Client: The target is the tRNA(Arg) A34 adenosine deaminase TadA, from Bacteria.
Target sequence: MITEKDRKYLRKCVALAAAALEKGNSPFGSILVSKDGEVLFEDHNRDAGGDNTRHPEFEIAKWAIANLTEDERKESVVYTSGEHCSMCASAHGLAGLGRIVYATSSEQLQEWKEELGAERGMLKGLAVTEVLRDIQLDGPEPELAEAIKALHYEYHRGRTKL
Starting minibinder, the first parent sequence: QRHFNMSDEEFERLYRDLYARAHEAFGGSPNGPLSREEFRAFVRVFIRIYVRRGVSEADAIARLVRFLR

Modelled complex:
């Protein structure tokens, strides 16, 4: 269940997603939070330069492996504006990271892309539960859906995603 | 240059005030809150999107203030 504290972290992810959009990137933002509620790392999507693997959840997994013990990773929480894609879900699981909290689902993003006539890309848009076993997963958060949808609509109206 | 009725100086004051509120609300972290540049971009994008959808500037700002609480 998403708590009020979880919603504060998700709002930070939305702010990161908006910052990404202003710089020309796909509007995604994510943070890593310790078991004690400390924000350890944050990032947003950086695909504007042509590297479509520059996802914040992927950078989080790499950072966590380099900086945290196995137990710290297991006890951590990843918050994200959009549910992990298959690449990021795989990295999350291989890194031994814990709970995922997402504001908008891969299914919602697919529906929005269909409405916009946007390109699907090479990934199928699988849910995290189709990639990972036994993951603690909470989402979507309906209170944030309108704002996140607006970011994606703005991105596709002003840009061509490759 | 601007997508709102607000002057450049008014806009600068707005996001500095909102940045202080967000910084205070999110607290500290080893990597810190959003940079000033990132938060400025967030404020600009948030207001622009709602104004383009017919929401008044005042109402877009009010939505942003509520979002940051």
All structures and binding effects discussed here are computed; plausible as they may be, none has been measured.

Client: What do Pro33→Asn + Ala41→Tyr + Arg48→Asp do to this parent sequence?

Consultant: The design ranks worse, so the parent sequence stays. Pro33 is in a loop, and Ala41 and Arg48 are on helix 2. Neither the parent nor the design is placed on the target with any confidence, so contacts can't explain the result.

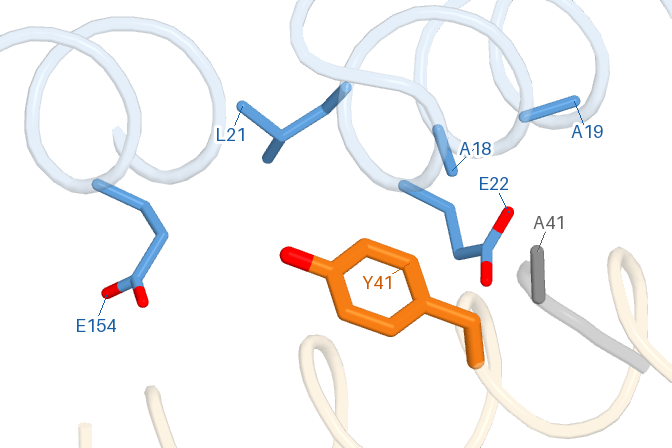
Close-up of Ala41→Tyr, with the old side chain in gray, the new one in orange and target residues, including Leu21, Glu22 and Glu154, in blue. Only one of the repeated predictions is pictured each time, with dashes for its possible hydrogen bonds; the text goes by what most predictions agree on, which may be fewer bonds.

Client: And Ala41→Thr + Phe42→Lys, both on helix 2, in the same parent?

Consultant: This one also scores below the parent sequence, which is kept. There is still no reliable placement before or after. Phe42→Lys swaps a large aromatic for a charged chain, but whether that is the cause can't be read from the contacts.

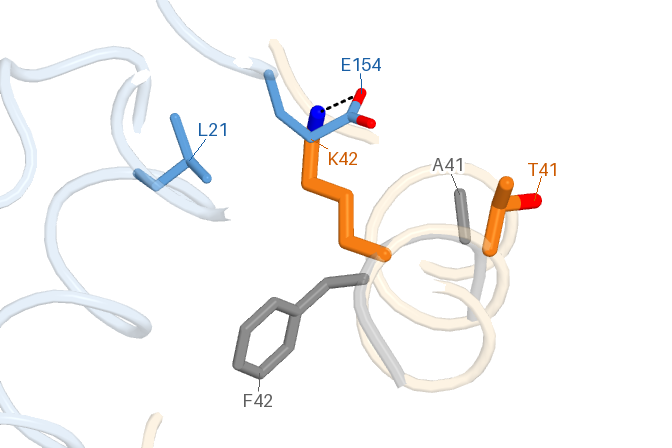
Close-up of Ala41→Thr and Phe42→Lys, with the old binder laid onto the new pose and target residues Leu21 and Glu154 drawn.

Client: Next, Asn31→Ser in the loop + Glu38→Asp on helix 2?

Consultant: The pair is predicted to be strongly beneficial, and the design becomes the new parent sequence. The binder now has a confident placement. Asp38 forms a salt bridge with the target's Lys23 and rests against Ala19, while Ser31 only grazes Glu42. Opposite charges suit Asp38 to Lys23, but the two replacements came together, so neither can claim the gain.

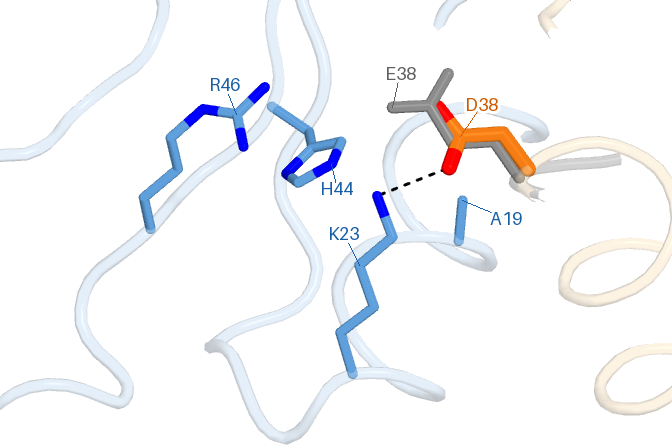
Close-up of Glu38→Asp, with target residues Ala19, Lys23 and His44 among those drawn.

Client: In that new parent, what about Ala41→Ile + Ile49→Val, both on helix 2?

Consultant: They are expected to reduce affinity, and the parent sequence stays. Ala41 sits against the target's Ala19 and Glu22; Ile41 keeps only Glu22. Ile49 lies on Ala150, Leu151 and Glu154, and the shorter Val49 loses Leu151. Slightly less nonpolar contact at both positions may explain the drop.

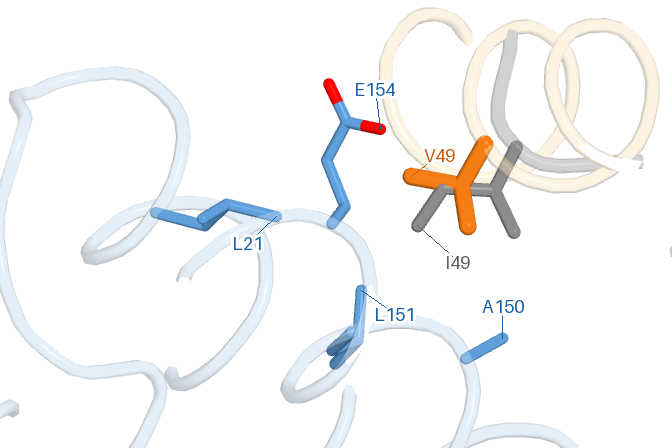
Close-up of Ile49→Val, with target residues Ala150, Leu151 and Glu154 among those drawn.

Client: Phe42→Met + Val45→Phe, further along the same face of helix 2?

Consultant: The design ranks far worse and is dropped. In the parent sequence, Phe42 covers the target's Ala15 and Ala18, and Val45 fits against Ala18, Leu21 and Glu22. With both replaced, the confident placement is gone. The larger Phe45 may be too bulky here, though Met42 could equally be at fault.

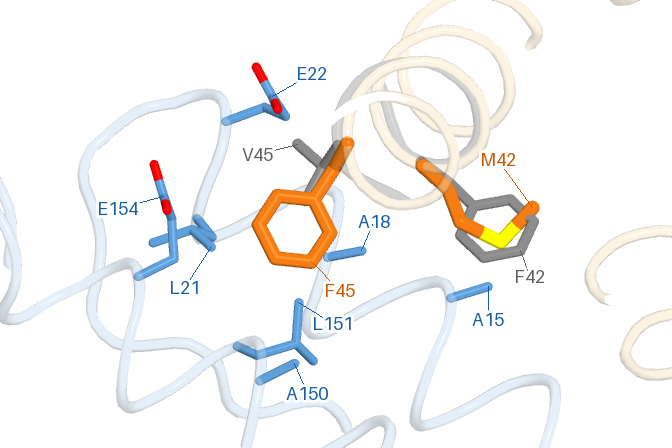
Close-up of Phe42→Met and Val45→Phe, with target residues Ala15, Ala18, Leu21 and Glu22 among those drawn.

Client: Tyr50→Asn on helix 2 + Phe67→Gln on helix 3?

Consultant: Predicted to be strongly deleterious; the parent sequence holds. Tyr50 makes only light contact with the target's Glu146 and Ala147, whereas Phe67 lies against Arg11 and Val14. Both replacements trade an aromatic ring for a smaller polar chain, which probably weakens the nonpolar contact, and the predicted placement is lost.

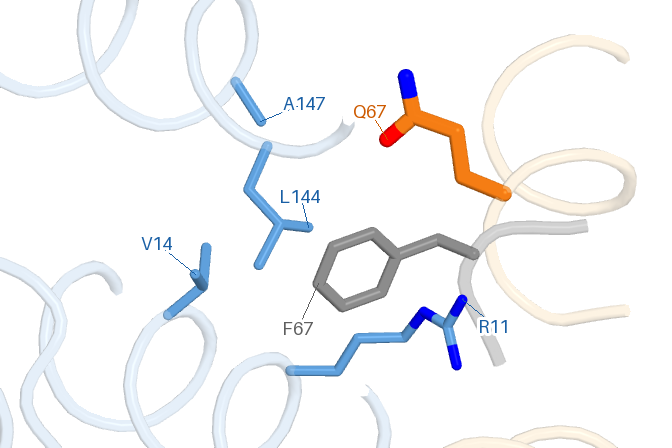
Close-up of Phe67→Gln, with target residues Arg11, Val14, Leu144 and Ala147 drawn.

Client: Val45→Phe again, now with Arg52→Tyr on helix 2 and Phe67→Met on helix 3?

Consultant: It scores far below the parent sequence, which is retained. Arg52 pairs with the target's Glu154 through a salt bridge, which an uncharged Tyr cannot form. Val45 and Phe67 have the contacts already described, and the design again has no dependable placement. The three effects can't be separated.

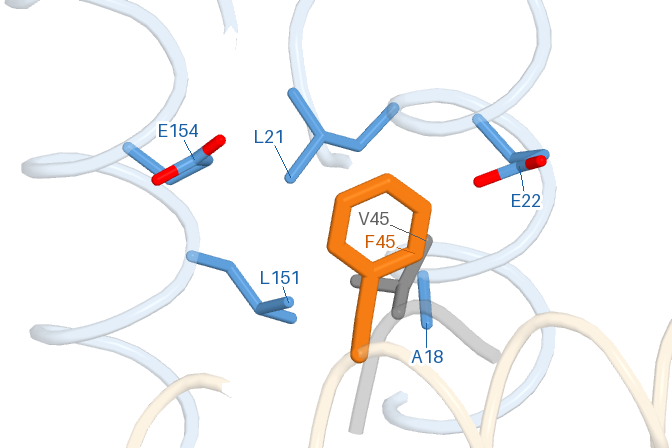
Close-up of Val45→Phe, with target residues Ala18, Leu21, Glu22, Leu151 and Glu154 drawn.

Client: Tyr15→Ala on helix 1 + Gly32→Ala in the loop + Arg69→Gln at the C-terminal end?

Consultant: The design ranks far better and becomes the parent sequence. The replaced positions don't show why. Residue 15 has no steady target contact either way, Ala32 touches Lys12 lightly where Gly32's backbone had hydrogen-bonded to it, and Gln69 just reaches Arg11. Elsewhere, the binder's Glu24 gains a salt bridge with Lys8, and Ser29 a side-chain hydrogen bond to the backbone of Val39, while Ile49 loses Leu151. Credit can't be assigned to any one replacement.

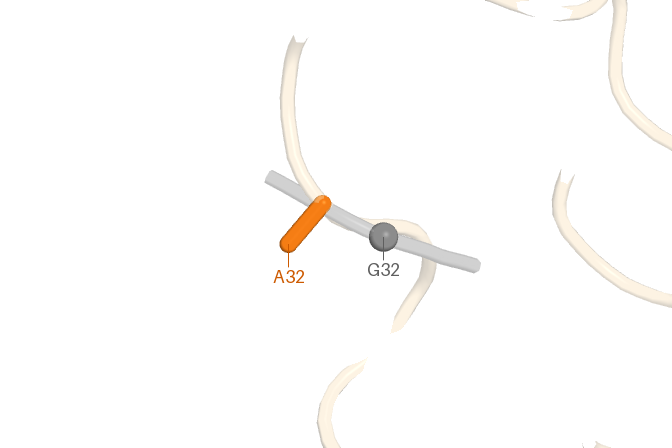
Close-up of Gly32→Ala, where no target residue is close enough to be drawn.

Client: From this parent, Ser31→Met in the loop + Arg52→Tyr on helix 2?

Consultant: Affinity is expected to fall sharply, so the parent sequence stays. Ser31's side chain hydrogen-bonds to the backbone of the target's Val39; Met31 can't do that and lies on Lys8 and Tyr9 instead. Tyr52 gives up the salt bridge with Glu154 for contact with Arg157. Losing polar and charged partners is a likely reason, and Glu24's link to Lys8 disappears too.

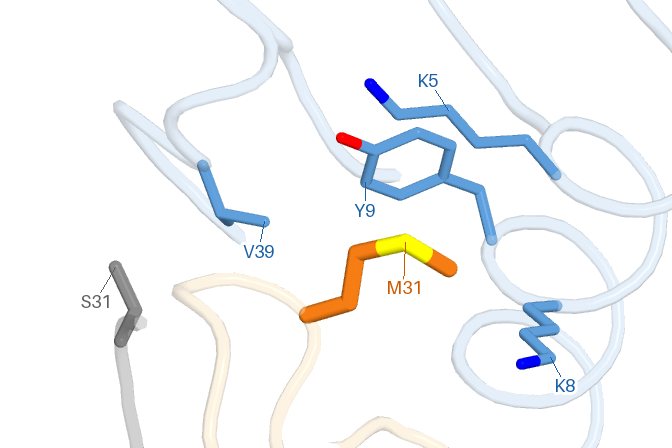
Close-up of Ser31→Met, with the old binder laid onto the new pose and target residues Lys5, Lys8, Tyr9 and Val39 drawn.

Client: Ala32→Ser in the loop + Val45→Ala on helix 2?

Consultant: Worse than the parent sequence, which is kept. Ser32 actually gains contacts, with a backbone hydrogen bond to Lys12 and a place against Val39. Ala45 still meets the target's Ala18 but no longer Glu22. Away from the replacements, Glu24 loses its salt bridge with Lys8 and Ser29 lets go of Val39, which may outweigh the gains.

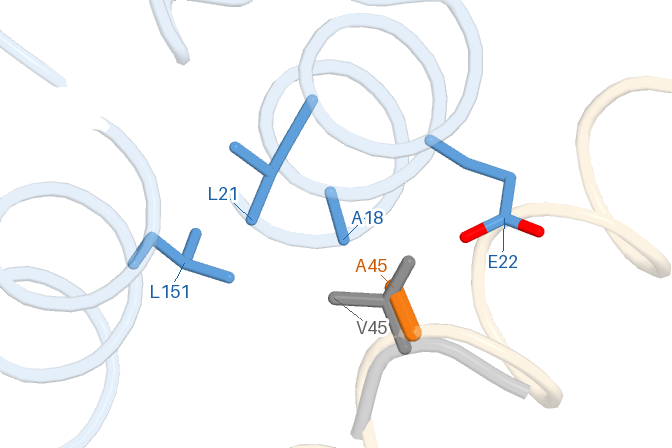
Close-up of Val45→Ala, with target residues Ala18, Leu21, Glu22 and Leu151 drawn.

Client: Phe26→Tyr on helix 1 + Pro33→Ala in the loop + Arg48→Asn on helix 2?

Consultant: Predicted to be deleterious, so nothing is carried forward. Phe26 lies across the target's Arg11, Lys12 and Ala15; Tyr26 moves to Lys8. Arg48 has a salt bridge with Glu22 that the uncharged Asn48 can't keep. Residue 33 changes little, touching Lys12 lightly in both cases. The lost charge pair is one plausible cause among several.

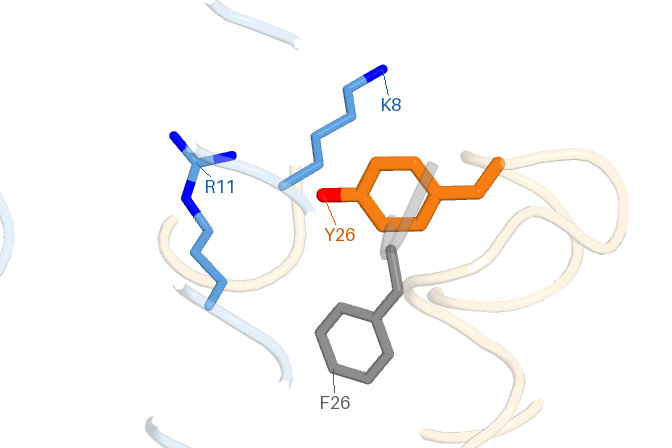
Close-up of Phe26→Tyr, with the old binder laid onto the new pose and target residues Lys8 and Arg11 drawn.

Client: Glu24→Phe + Phe26→Gly on helix 1, with Leu34→Asn in the loop?

Consultant: This design ranks far below the parent sequence, which remains. Phe24 finds Lys12 and Ala15 but gives up Glu24's salt bridge with Lys8. Gly26 and Asn34 make no steady contact, whereas Leu34 had nestled against Lys12, Ala15 and Leu16. The binder's placement also shifts, probably because so much nonpolar surface is missing.

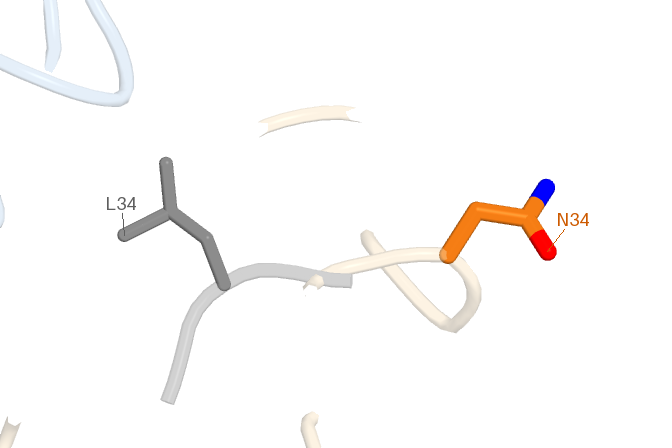
Close-up of Leu34→Asn, with the old binder laid onto the new pose and no target residue close enough to be drawn.

Client: Glu37→Asp on helix 2 + Asp59→Glu on helix 3?

Consultant: Predicted to be neutral, and the parent sequence stays. Neither position has steady contact with the target before or after, and both replacements preserve the negative charge, so a small effect is unsurprising.

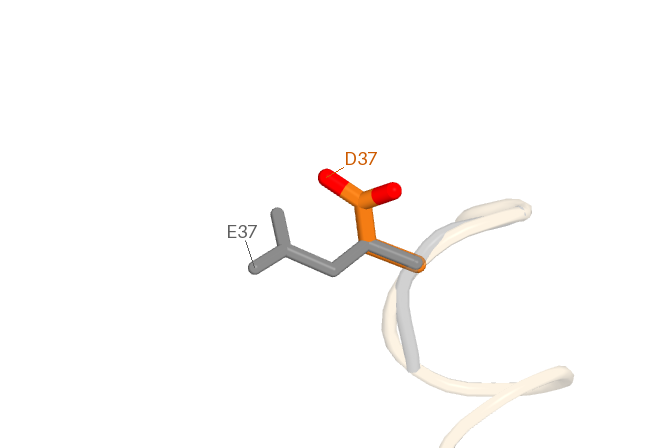
Close-up of Glu37→Asp, where no target residue is close enough to be drawn.

Client: Glu37→Asp once more, now with Pro33→Val in the loop and Val45→Ala on helix 2?

Consultant: Again about level with the parent sequence, which is kept. Val33 touches Lys12 and Glu42 lightly, Asp37 stays clear of the target, and Ala45 keeps Ala18 while losing Glu22. Ser29 loses its contacts with Val39, yet the ranking hardly moves. Val45→Ala therefore looks tolerable in this setting, despite its presence in an earlier design that ranked worse.

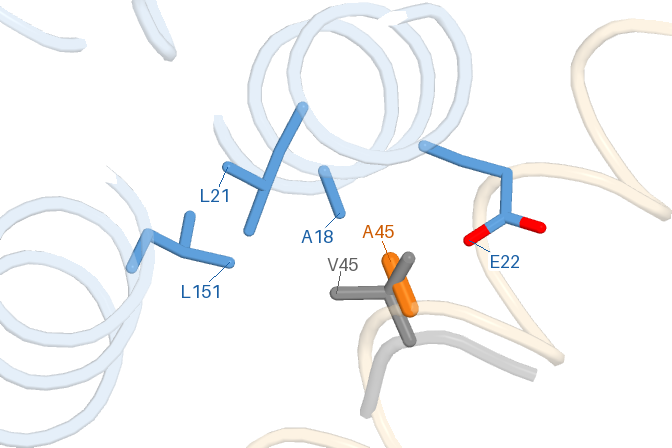
Close-up of Val45→Ala, with target residues Ala18, Leu21, Glu22 and Leu151 drawn.

Client: Ser29→Val in the loop + Asp38→Asn + Arg44→Glu on helix 2?

Consultant: Far worse, and the parent sequence stands. Arg44 has a salt bridge with the target's Glu22; Glu44 puts like charges near each other, which is probably unfavorable. Asn38 keeps Ala19 but has only a hydrogen bond to Lys23 in place of the salt bridge. Val29 loses Ser29's hydrogen bond to Val39 and merely brushes Gly37.

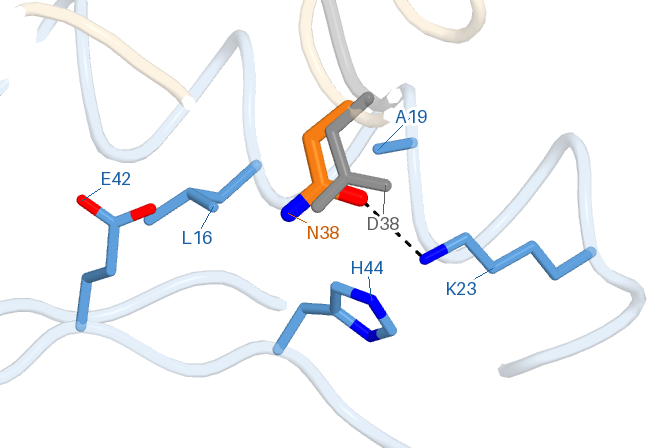
Close-up of Asp38→Asn, with target residues Ala19, Lys23 and Glu42 among those drawn.

Client: Leu34→Val in the loop + Asp38→Glu on helix 2?

Consultant: Affinity is expected to drop heavily, so the parent sequence is retained. Val34, a smaller side chain, only skims Lys12 and Ala15 and loses Leu16. Glu38 keeps the charge but leaves Lys23 for Lys12, and it comes near the like-charged Glu42. The longer acid seems to suit this spot less well, although the two effects can't be separated.

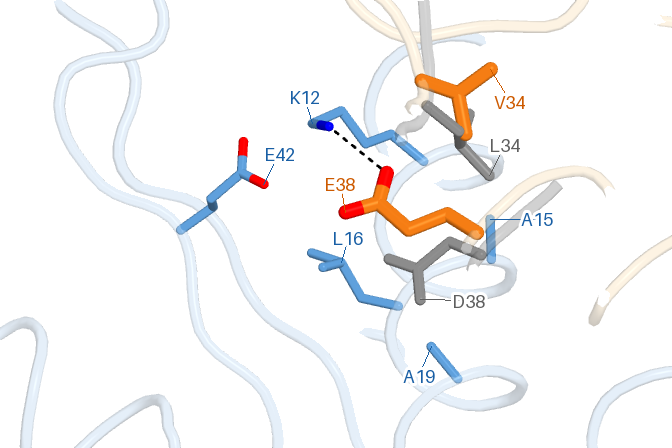
Close-up of Leu34→Val and Asp38→Glu, with the old binder laid onto the new pose and target residues Lys12, Ala15, Leu16, Ala19 and Glu42 drawn.

Client: Which design is best overall?

Consultant: The one carrying Asn31→Ser + Glu38→Asp and then Tyr15→Ala + Gly32→Ala + Arg69→Gln. It ranks far better than the starting sequence, and its predicted interface is confident.
Best design: QRHFNMSDEEFERLARDLYARAHEAFGGSPSAPLSREDFRAFVRVFIRIYVRRGVSEADAIARLVRFLQ

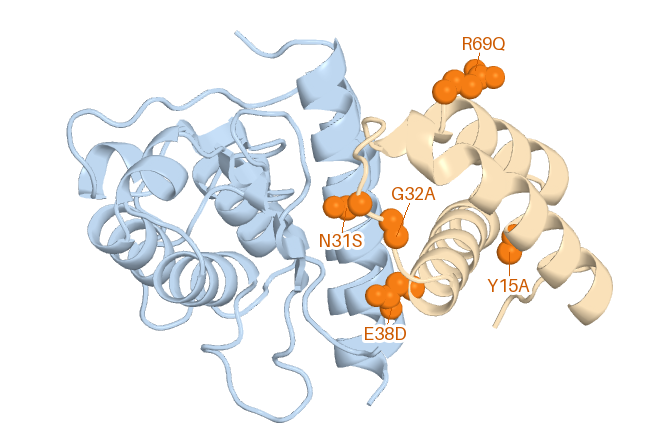
The whole complex, with the target in pale blue, the binder in pale orange and the side chains that differ from the start as orange spheres.

Client: So what does this target want from a binder?

Consultant: The predictions favor a nonpolar strip flanked by matched charges. Phe26, Leu34, Phe42 and Phe67 supply the strip, lying along Arg11, Lys12, Val14, Ala15, Leu16 and Ala18; every replacement tried at these four is in a design that ranks worse. Beside them, small Ala41 and medium-sized Val45 fit on helix 2. Ala is tolerated at 45 in one design, while Phe there appears only in failures. Ile49 adds contact with Ala150.

For charge, the predictions favor acids facing the target's lysines, Glu24 to Lys8 and Asp38 to Lys23, and arginines facing its glutamates, Arg44 and Arg48 to Glu22 and Arg52 to Glu154. At 38, Asp looks better than Asn or Glu. In the loop, small polar Ser29 and Ser31 can reach the backbone of Val39, though losing Ser29's contact isn't always costly.

What to avoid is polar or shrunken side chains in the strip, bulk at 45, and lost or reversed charges opposite Glu22 and Glu154. Positions 37 and 59, away from the target, look free to vary between Asp and Glu. Nearly all these replacements were made in combination, so each lesson about a single position remains tentative.